# Nanobody variants against sporulation protein YqfC

Our target is sporulation protein YqfC from Sporosarcina: MKKLFALHPSITIDEFNSVRITGNYQLTTLTEQSVSLQTDDYALTIRGEDVTVLELTEQHVYISIIELTEVSIRHKPAEEKLYES

Our starting nanobody, numbered sequentially along its chain, is: EVQLVESGGGVVQPGRSLRLSCAASGFYFRNSIMHWVRQAPGKGLEWIGYILAEFSKDYNPSLKSLVTISRDDSTNTLYLQMNSLRAEDTAIYYCAKGDNVDPSPEDLEGFDYWGKGTLVTVSS

Predicted complex (target, then binder):
Amino acid sequence: MKKLFALHPSITIDEFNSVRITGNYQLTTLTEQSVSLQTDDYALTIRGEDVTVLELTEQHVYISIIELTEVSIRHKPAEEKLYES
Amino acid sequence: EVQLVESGGGVVQPGRSLRLSCAASGFYFRNSIMHWVRQAPGKGLEWIGYILAEFSKDYNPSLKSLVTISRDDSTNTLYLQMNSLRAEDTAIYYCAKGDNVDPSPEDLEGFDYWGKGTLVTVSS
């Protein structure tokens, strides 16, 4: 069955030093202090002293962060102009 | 100290292929966003493409049929394969580490680290 091979969408922050995203995502920005990505429904930005992508596959990303300073999660449908344009 | 060192440039005849390499050191290369950029004589910077992973890479639409970017994270090496070279492909080719997967022209000037460049001359 198709569903048995698809990862369930999730965003998990563990111990304030790692973030794991499963499902469809698109990484758009990566610096040593930040990462930005989008899932189907959310835009996510994470900032810290040292941001490292440890695992990267088509449906899974695992990010390590030293000294996490910000996690921003924004629901994408809240921007009605983007959906109506 | 971050270093990016390109190699593989030289004189080639039109219609031939060439593979450039970029050796990276001094930063966490694995899963970084890497770019190739070129500058023809007397011209501005032209973005060639980026690679994050084989499933996450893309190219300048005008060059998409001519180039392939790949990487080997085990050897910290970035590659640019160019095919069917033309005289207008004569340029200095740079590898660069940047922040974004689809840089604007303004973003090109803001790349964190640049290599020294390798000259490719396409000439009879």

Every structure and every change in binding here is computed, not measured.

## 1. Val101→Asp

The Val101→Asp variant of the binder is predicted to lose much of its affinity. Val101, in CDR3, rests against target Thr28, and their backbones share a hydrogen bond. With aspartate, we get no reliable bound structure, perhaps because a charge is costly to shield from water here.

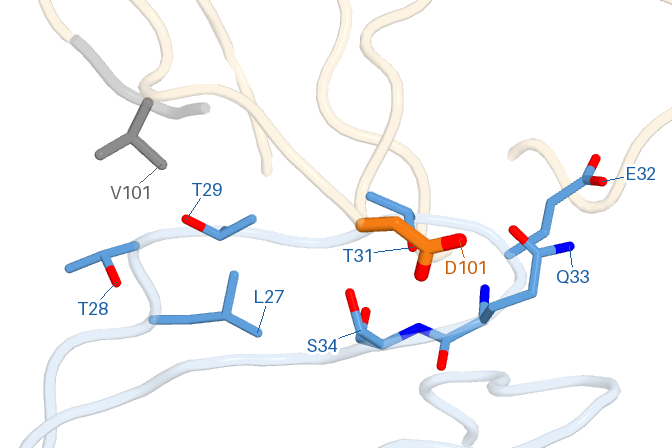
Val101→Asp, overlaid on the earlier pose, with the old side chain gray, the new one orange, and target residues including Leu27, Thr28 and Thr29 blue. The close-ups each come from a single predicted structure, whose polar contacts are dashed; some don't hold up in repeat predictions, and the text doesn't count them.

## 2. Tyr28→Asn

Given Tyr28→Asn, the variant is expected to surpass the starting design in binding. This CDR1 tyrosine lies against target Thr52, whereas asparagine makes no lasting contact, so the contacts don't explain the gain. We carry Asn28 forward in the current lead.

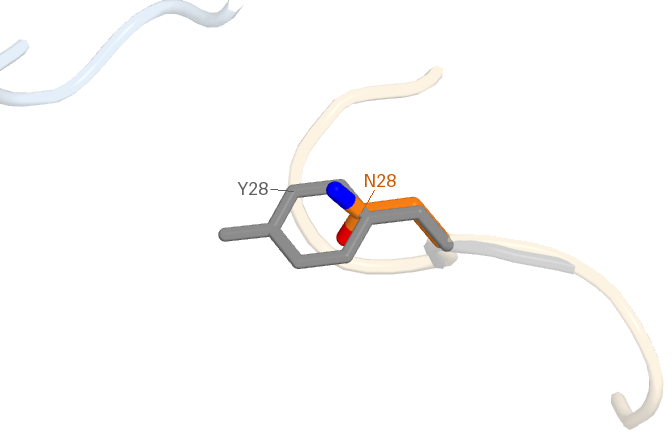
Tyr28→Asn, with the old binder overlaid on the new pose and no target residue near enough to draw.

## 3. Asn31→Leu

Our calculations predict that Asn31→Leu weakens binding. Asn31, in CDR1, touches target Val53 and hydrogen-bonds to its backbone. Leucine still touches Val53, but its side chain cannot make that bond, and binder Ile33 loses contact with target Thr29 and Leu30. Both losses may contribute.

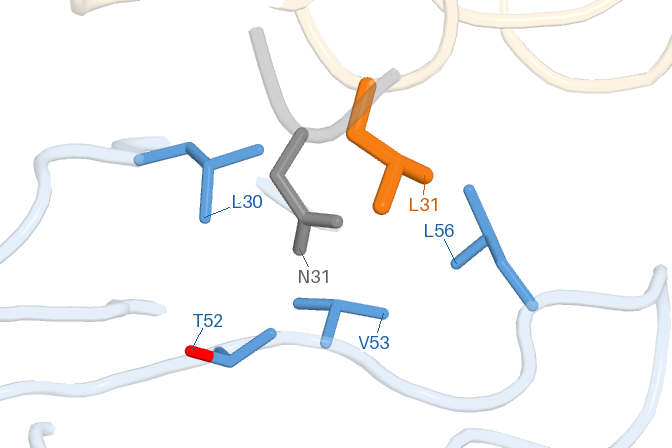
Asn31→Leu beside target Leu30, Thr52, Val53 and Leu56.

## 4. Ala53→Leu

The Ala53→Leu variant suffers a large drop in predicted affinity. In CDR2, Ala53 just grazes target Leu56, and with leucine the binder cannot be placed with confidence. We might infer that there is room for a methyl group and little more.

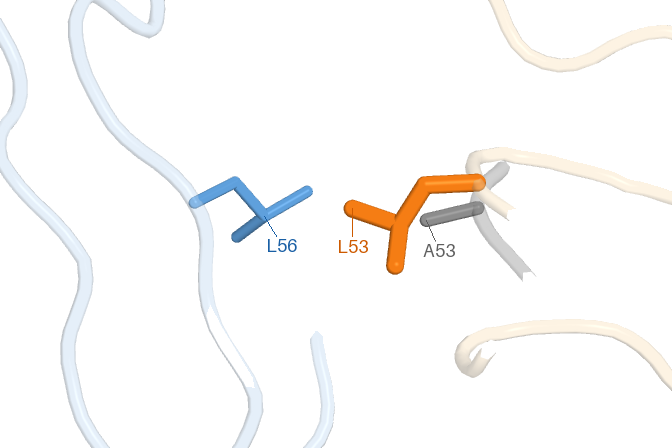
Ala53→Leu next to target Leu56.

## 5. Ile33→Val

With Ile33→Val, we expect binding to fall far short of the current lead. Ile33, in CDR1, sits against target Thr29 and Leu30. Valine is only one carbon smaller, yet it yields no dependable complex, which suggests that this patch needs isoleucine's full reach.

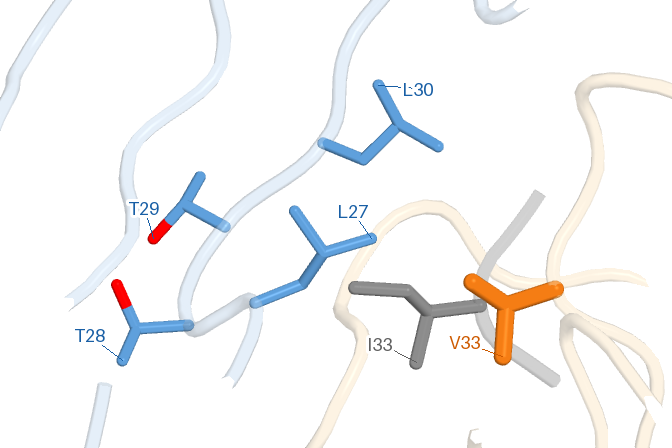
Ile33→Val with target Leu27, Thr28, Thr29 and Leu30.

## 6. Tyr50→His

In the model, Tyr50→His weakens binding sharply. Tyr50, in CDR2, has no persistent contact with the target, yet histidine leaves the binding mode uncertain. Direct contacts offer no explanation, though a smaller, more polar ring might support the binder's own loops less well.

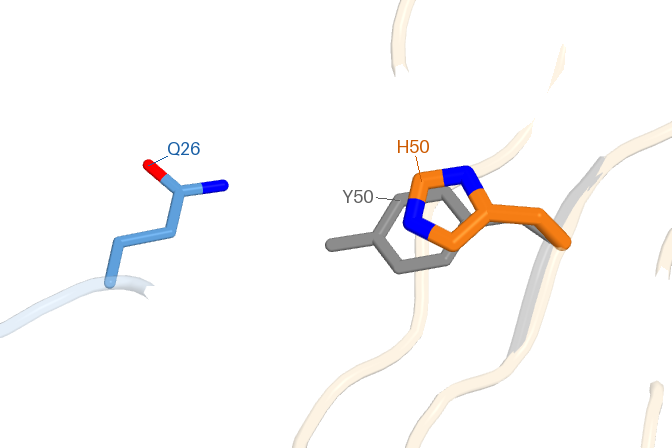
Tyr50→His, overlaid on the earlier pose, near target Gln26.

## 7. Val101→Trp

The Val101→Trp variant loses a great deal of computed affinity. Where valine offers packing and a backbone hydrogen bond to target Thr28, tryptophan gives no trustworthy arrangement. Taken with aspartate, this points to a site that prefers something compact and nonpolar.

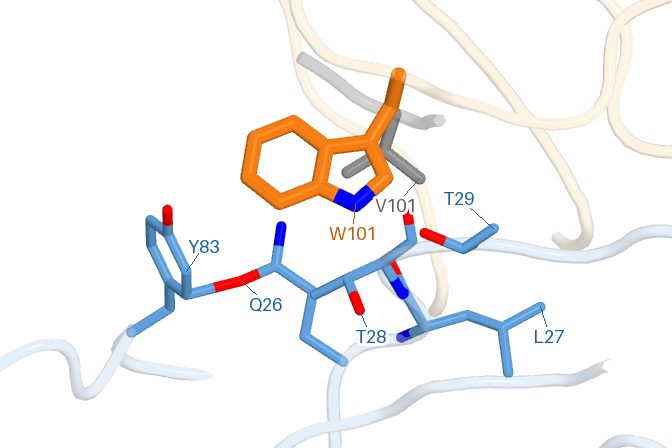
Val101→Trp among target Gln26, Leu27, Thr28, Thr29 and Tyr83.

## 8. Asn31→Phe

Given Asn31→Phe, the variant is expected to bind about as well as the current lead. The hydrogen bond to target Val53 goes, as does binder Ile33's contact with target Leu30. But the ring spreads across target Val53, Leu54 and Leu56, which may repay those losses in a way leucine cannot. We stay with Asn31.

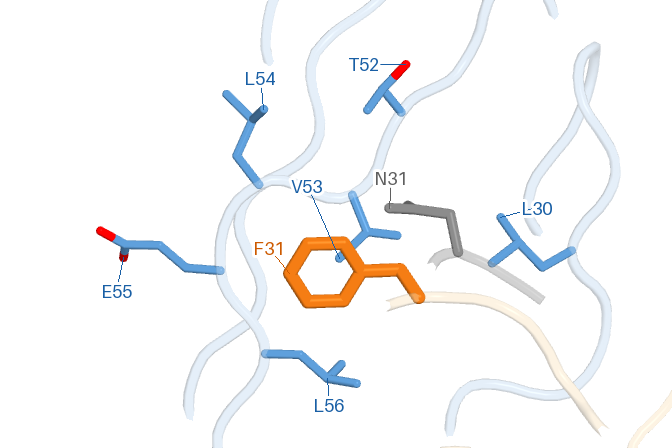
Asn31→Phe with target residues including Val53, Leu54 and Leu56.

## 9. Tyr50→Phe

Our calculations have Tyr50→Phe leaving binding essentially unchanged. Neither ring holds a contact with the target. The hydroxyl seems dispensable and, recalling histidine, we can infer that a larger, more hydrophobic ring is what counts. The current lead keeps tyrosine.

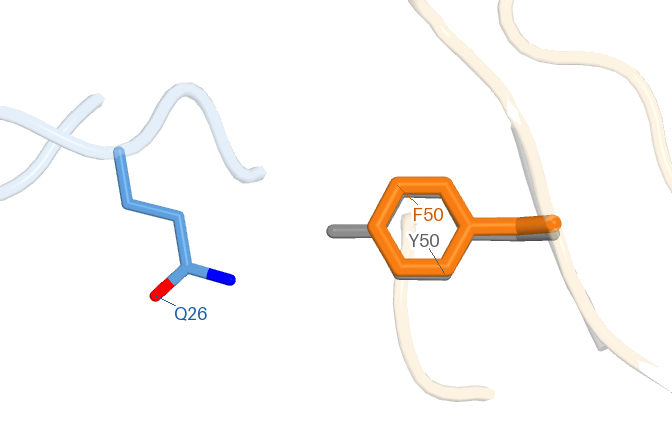
Tyr50→Phe near target Gln26.

## 10. Ser56→Asp

The Ser56→Asp variant is predicted to bind far more weakly. Ser56, in CDR2, has no regular partner on the target, and with aspartate no convincing complex emerges. No lost serine contact accounts for this, but a carboxylate may sit poorly near the target's backbone oxygens.

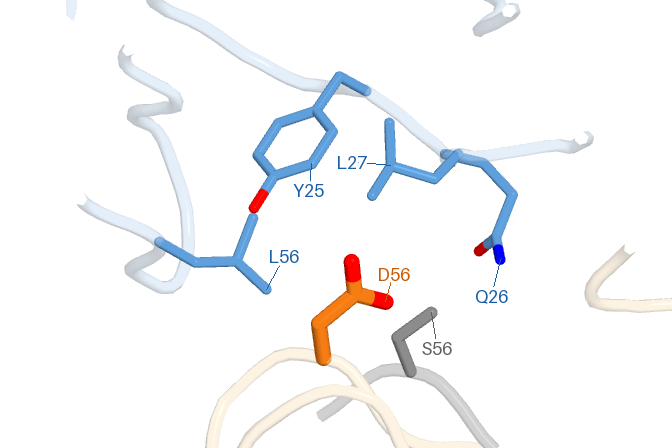
Ser56→Asp with target Tyr25, Gln26, Leu27 and Leu56.

## 11. Asp102→Gly

With Asp102→Gly, we expect binding roughly equal to the current lead's. Neither residue engages the target consistently from this CDR3 position, so the acidic side chain apparently adds little on balance. We don't carry this substitution forward.

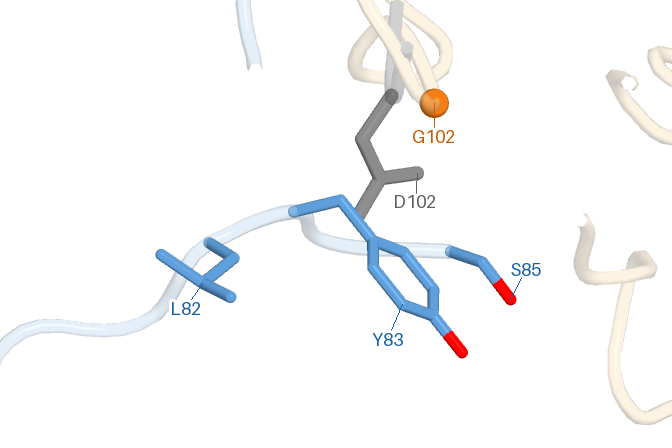
Asp102→Gly with target Leu82, Tyr83 and Ser85.

## 12. Asp102→Asn

In the model, Asp102→Asn strengthens binding. Unlike aspartate, the neutral amide brushes target Gln26. Glycine also removes the charge and gains nothing, so the amide itself may help, although so light a contact is thin evidence. Asn102 joins Asn28 in the current lead.

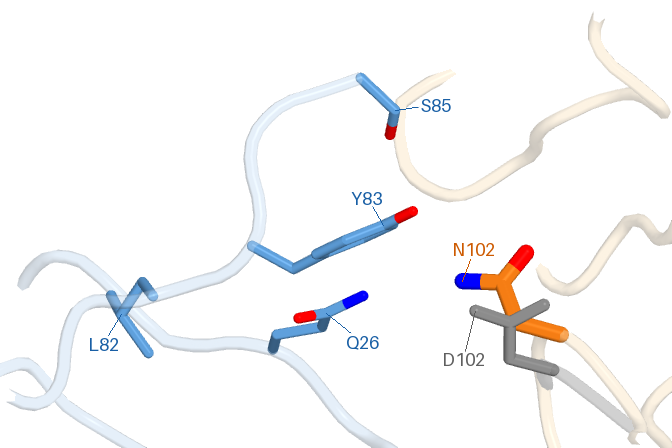
Asp102→Asn with target Gln26, Leu82, Tyr83 and Ser85.

## 13. Phe55→Leu

The Phe55→Leu variant gives up much of its predicted affinity. Phe55, in CDR2, lies across target Leu56, Thr57 and Glu58, and with leucine the model cannot settle on a placement. Hydrophobicity alone seems insufficient, and this stretch probably suits a broad, flat ring.

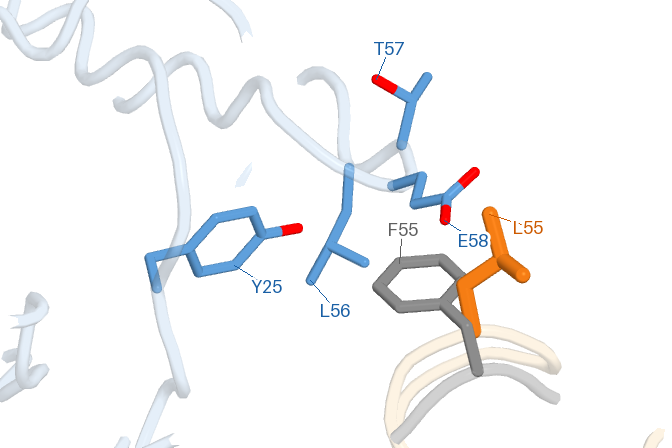
Phe55→Leu beside target Tyr25, Leu56, Thr57 and Glu58.

## 14. Leu52→Tyr

Given Leu52→Tyr, the variant is expected to bind less well than the current lead. Leu52, in CDR2, nestles against target Leu27 and Leu56. Tyrosine keeps both and adds target Leu30 and Val53. New hydrogen bonds also reach the target's backbone, from binder Arg30 to Val53 and Leu54, and from binder Asn31 to Val51, while Asn31 stops packing against Val53. Notice that more contacts need not mean a better fit: the larger ring may shift the interface unfavorably.

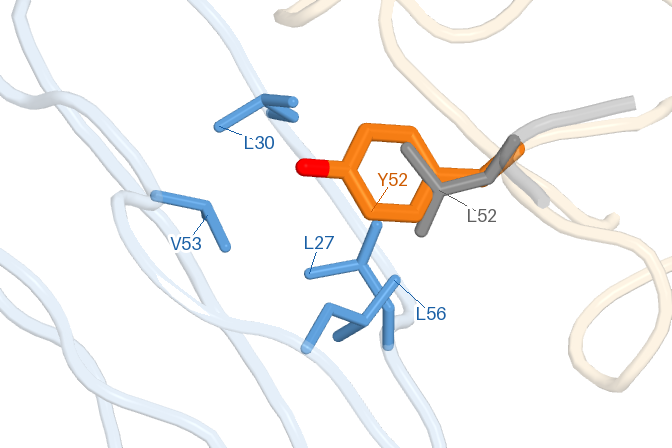
Leu52→Tyr among target Leu27, Leu30, Val53 and Leu56.

## 15. Phe55→Trp

Our calculations predict that Phe55→Trp weakens binding, though less severely than leucine does. Tryptophan covers the same target residues, Leu56, Thr57 and Glu58, but elsewhere a salt bridge between binder Lys97 and target Glu32 disappears. The bulkier ring may seat the binder differently, but the contacts don't establish the cause.

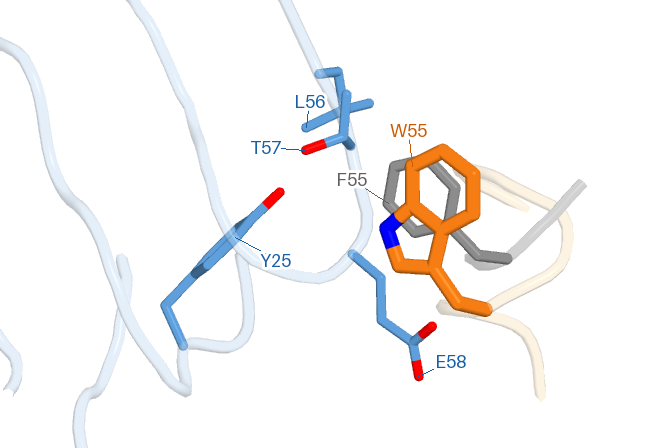
Phe55→Trp beside target Tyr25, Leu56, Thr57 and Glu58.

## 16. Ala53→Phe

The Ala53→Phe variant shows a steep loss of computed affinity. Where alanine only skims target Leu56, the ring presses on it and on target Val53. Binder Leu52 and Phe55 both lose target Leu56, with Leu52 picking up target Leu30, and binder Asn31 shifts its packing from target Val53 to Thr52 and bonds to the Val51 backbone. As with leucine here, crowding is the likely problem.

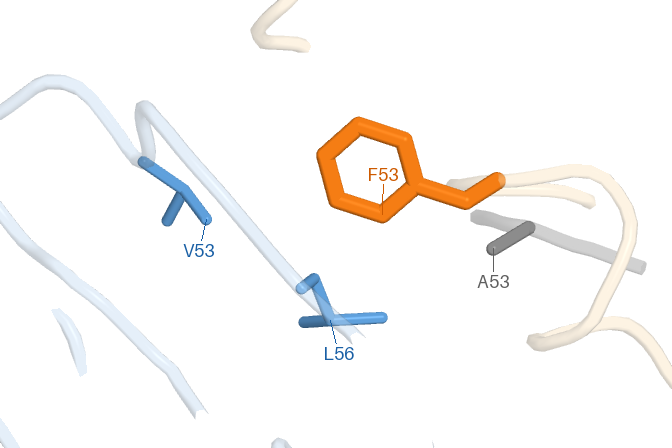
Ala53→Phe next to target Val53 and Leu56.

## 17. Ser56→Gln

With Ser56→Gln, we expect binding to surpass the current lead's. Where serine has no steady partner, glutamine lies against target Gln26 and Leu27 and hydrogen-bonds to the Leu27 backbone. Its length and its donor amide, both missing in aspartate, plausibly explain the gain. The salt bridge from binder Lys97 to target Glu32 is lost here too, so it appears dispensable. We keep Gln56.

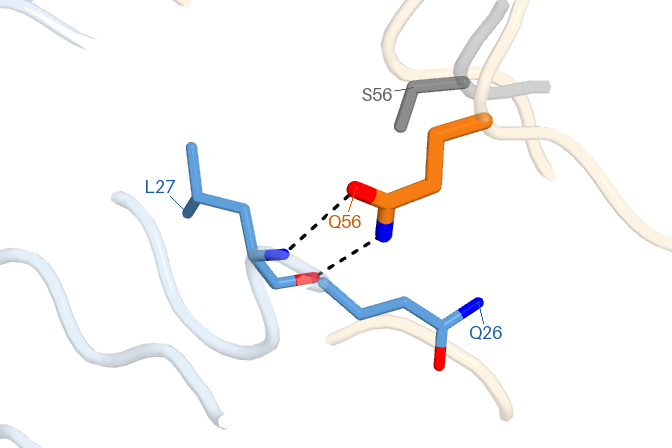
Ser56→Gln with target Gln26 and Leu27.

## What the predictions favor

Our best design combines Tyr28→Asn, Asp102→Asn and Ser56→Gln. It is predicted to bind far better than the start, with moderate confidence in the modelled interface.

Its sequence is: EVQLVESGGGVVQPGRSLRLSCAASGFNFRNSIMHWVRQAPGKGLEWIGYILAEFQKDYNPSLKSLVTISRDDSTNTLYLQMNSLRAEDTAIYYCAKGDNVNPSPEDLEGFDYWGKGTLVTVSS

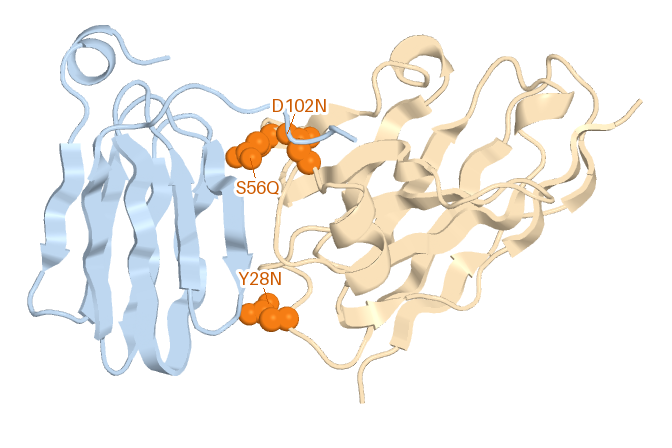
The whole final complex, with the target pale blue, the binder pale orange, and the side chains of binder Asn28, Gln56 and Asn102 as orange spheres.

So what does YqfC want? The predictions favor hydrogen bonds to the backbone of its strands, surrounded by closely fitted packing. In CDR3, binder Asp99 and Val101 pair backbone to backbone with target Leu30 and Thr28, while binder Asn100 bonds to target Thr29. In CDR2, a long neutral amide at 56 reaches the backbone of target Leu27.

For packing, they favor binder Ile33 against target Thr29 and Leu30, binder Leu52 against target Leu27 and Leu56, and binder Phe55 across target Leu56 to Glu58. Elsewhere in the binder, they prefer compact valine at 101, tiny alanine at 53, asparagine or phenylalanine at 31, and tyrosine or phenylalanine at 50. Asparagine is favored at 28 and 102, despite little or no target contact.

They argue against extra bulk at binder positions 52, 53, 55 and 101, smaller replacements at 33, 50 and 55, and negative charge at 56 and 101.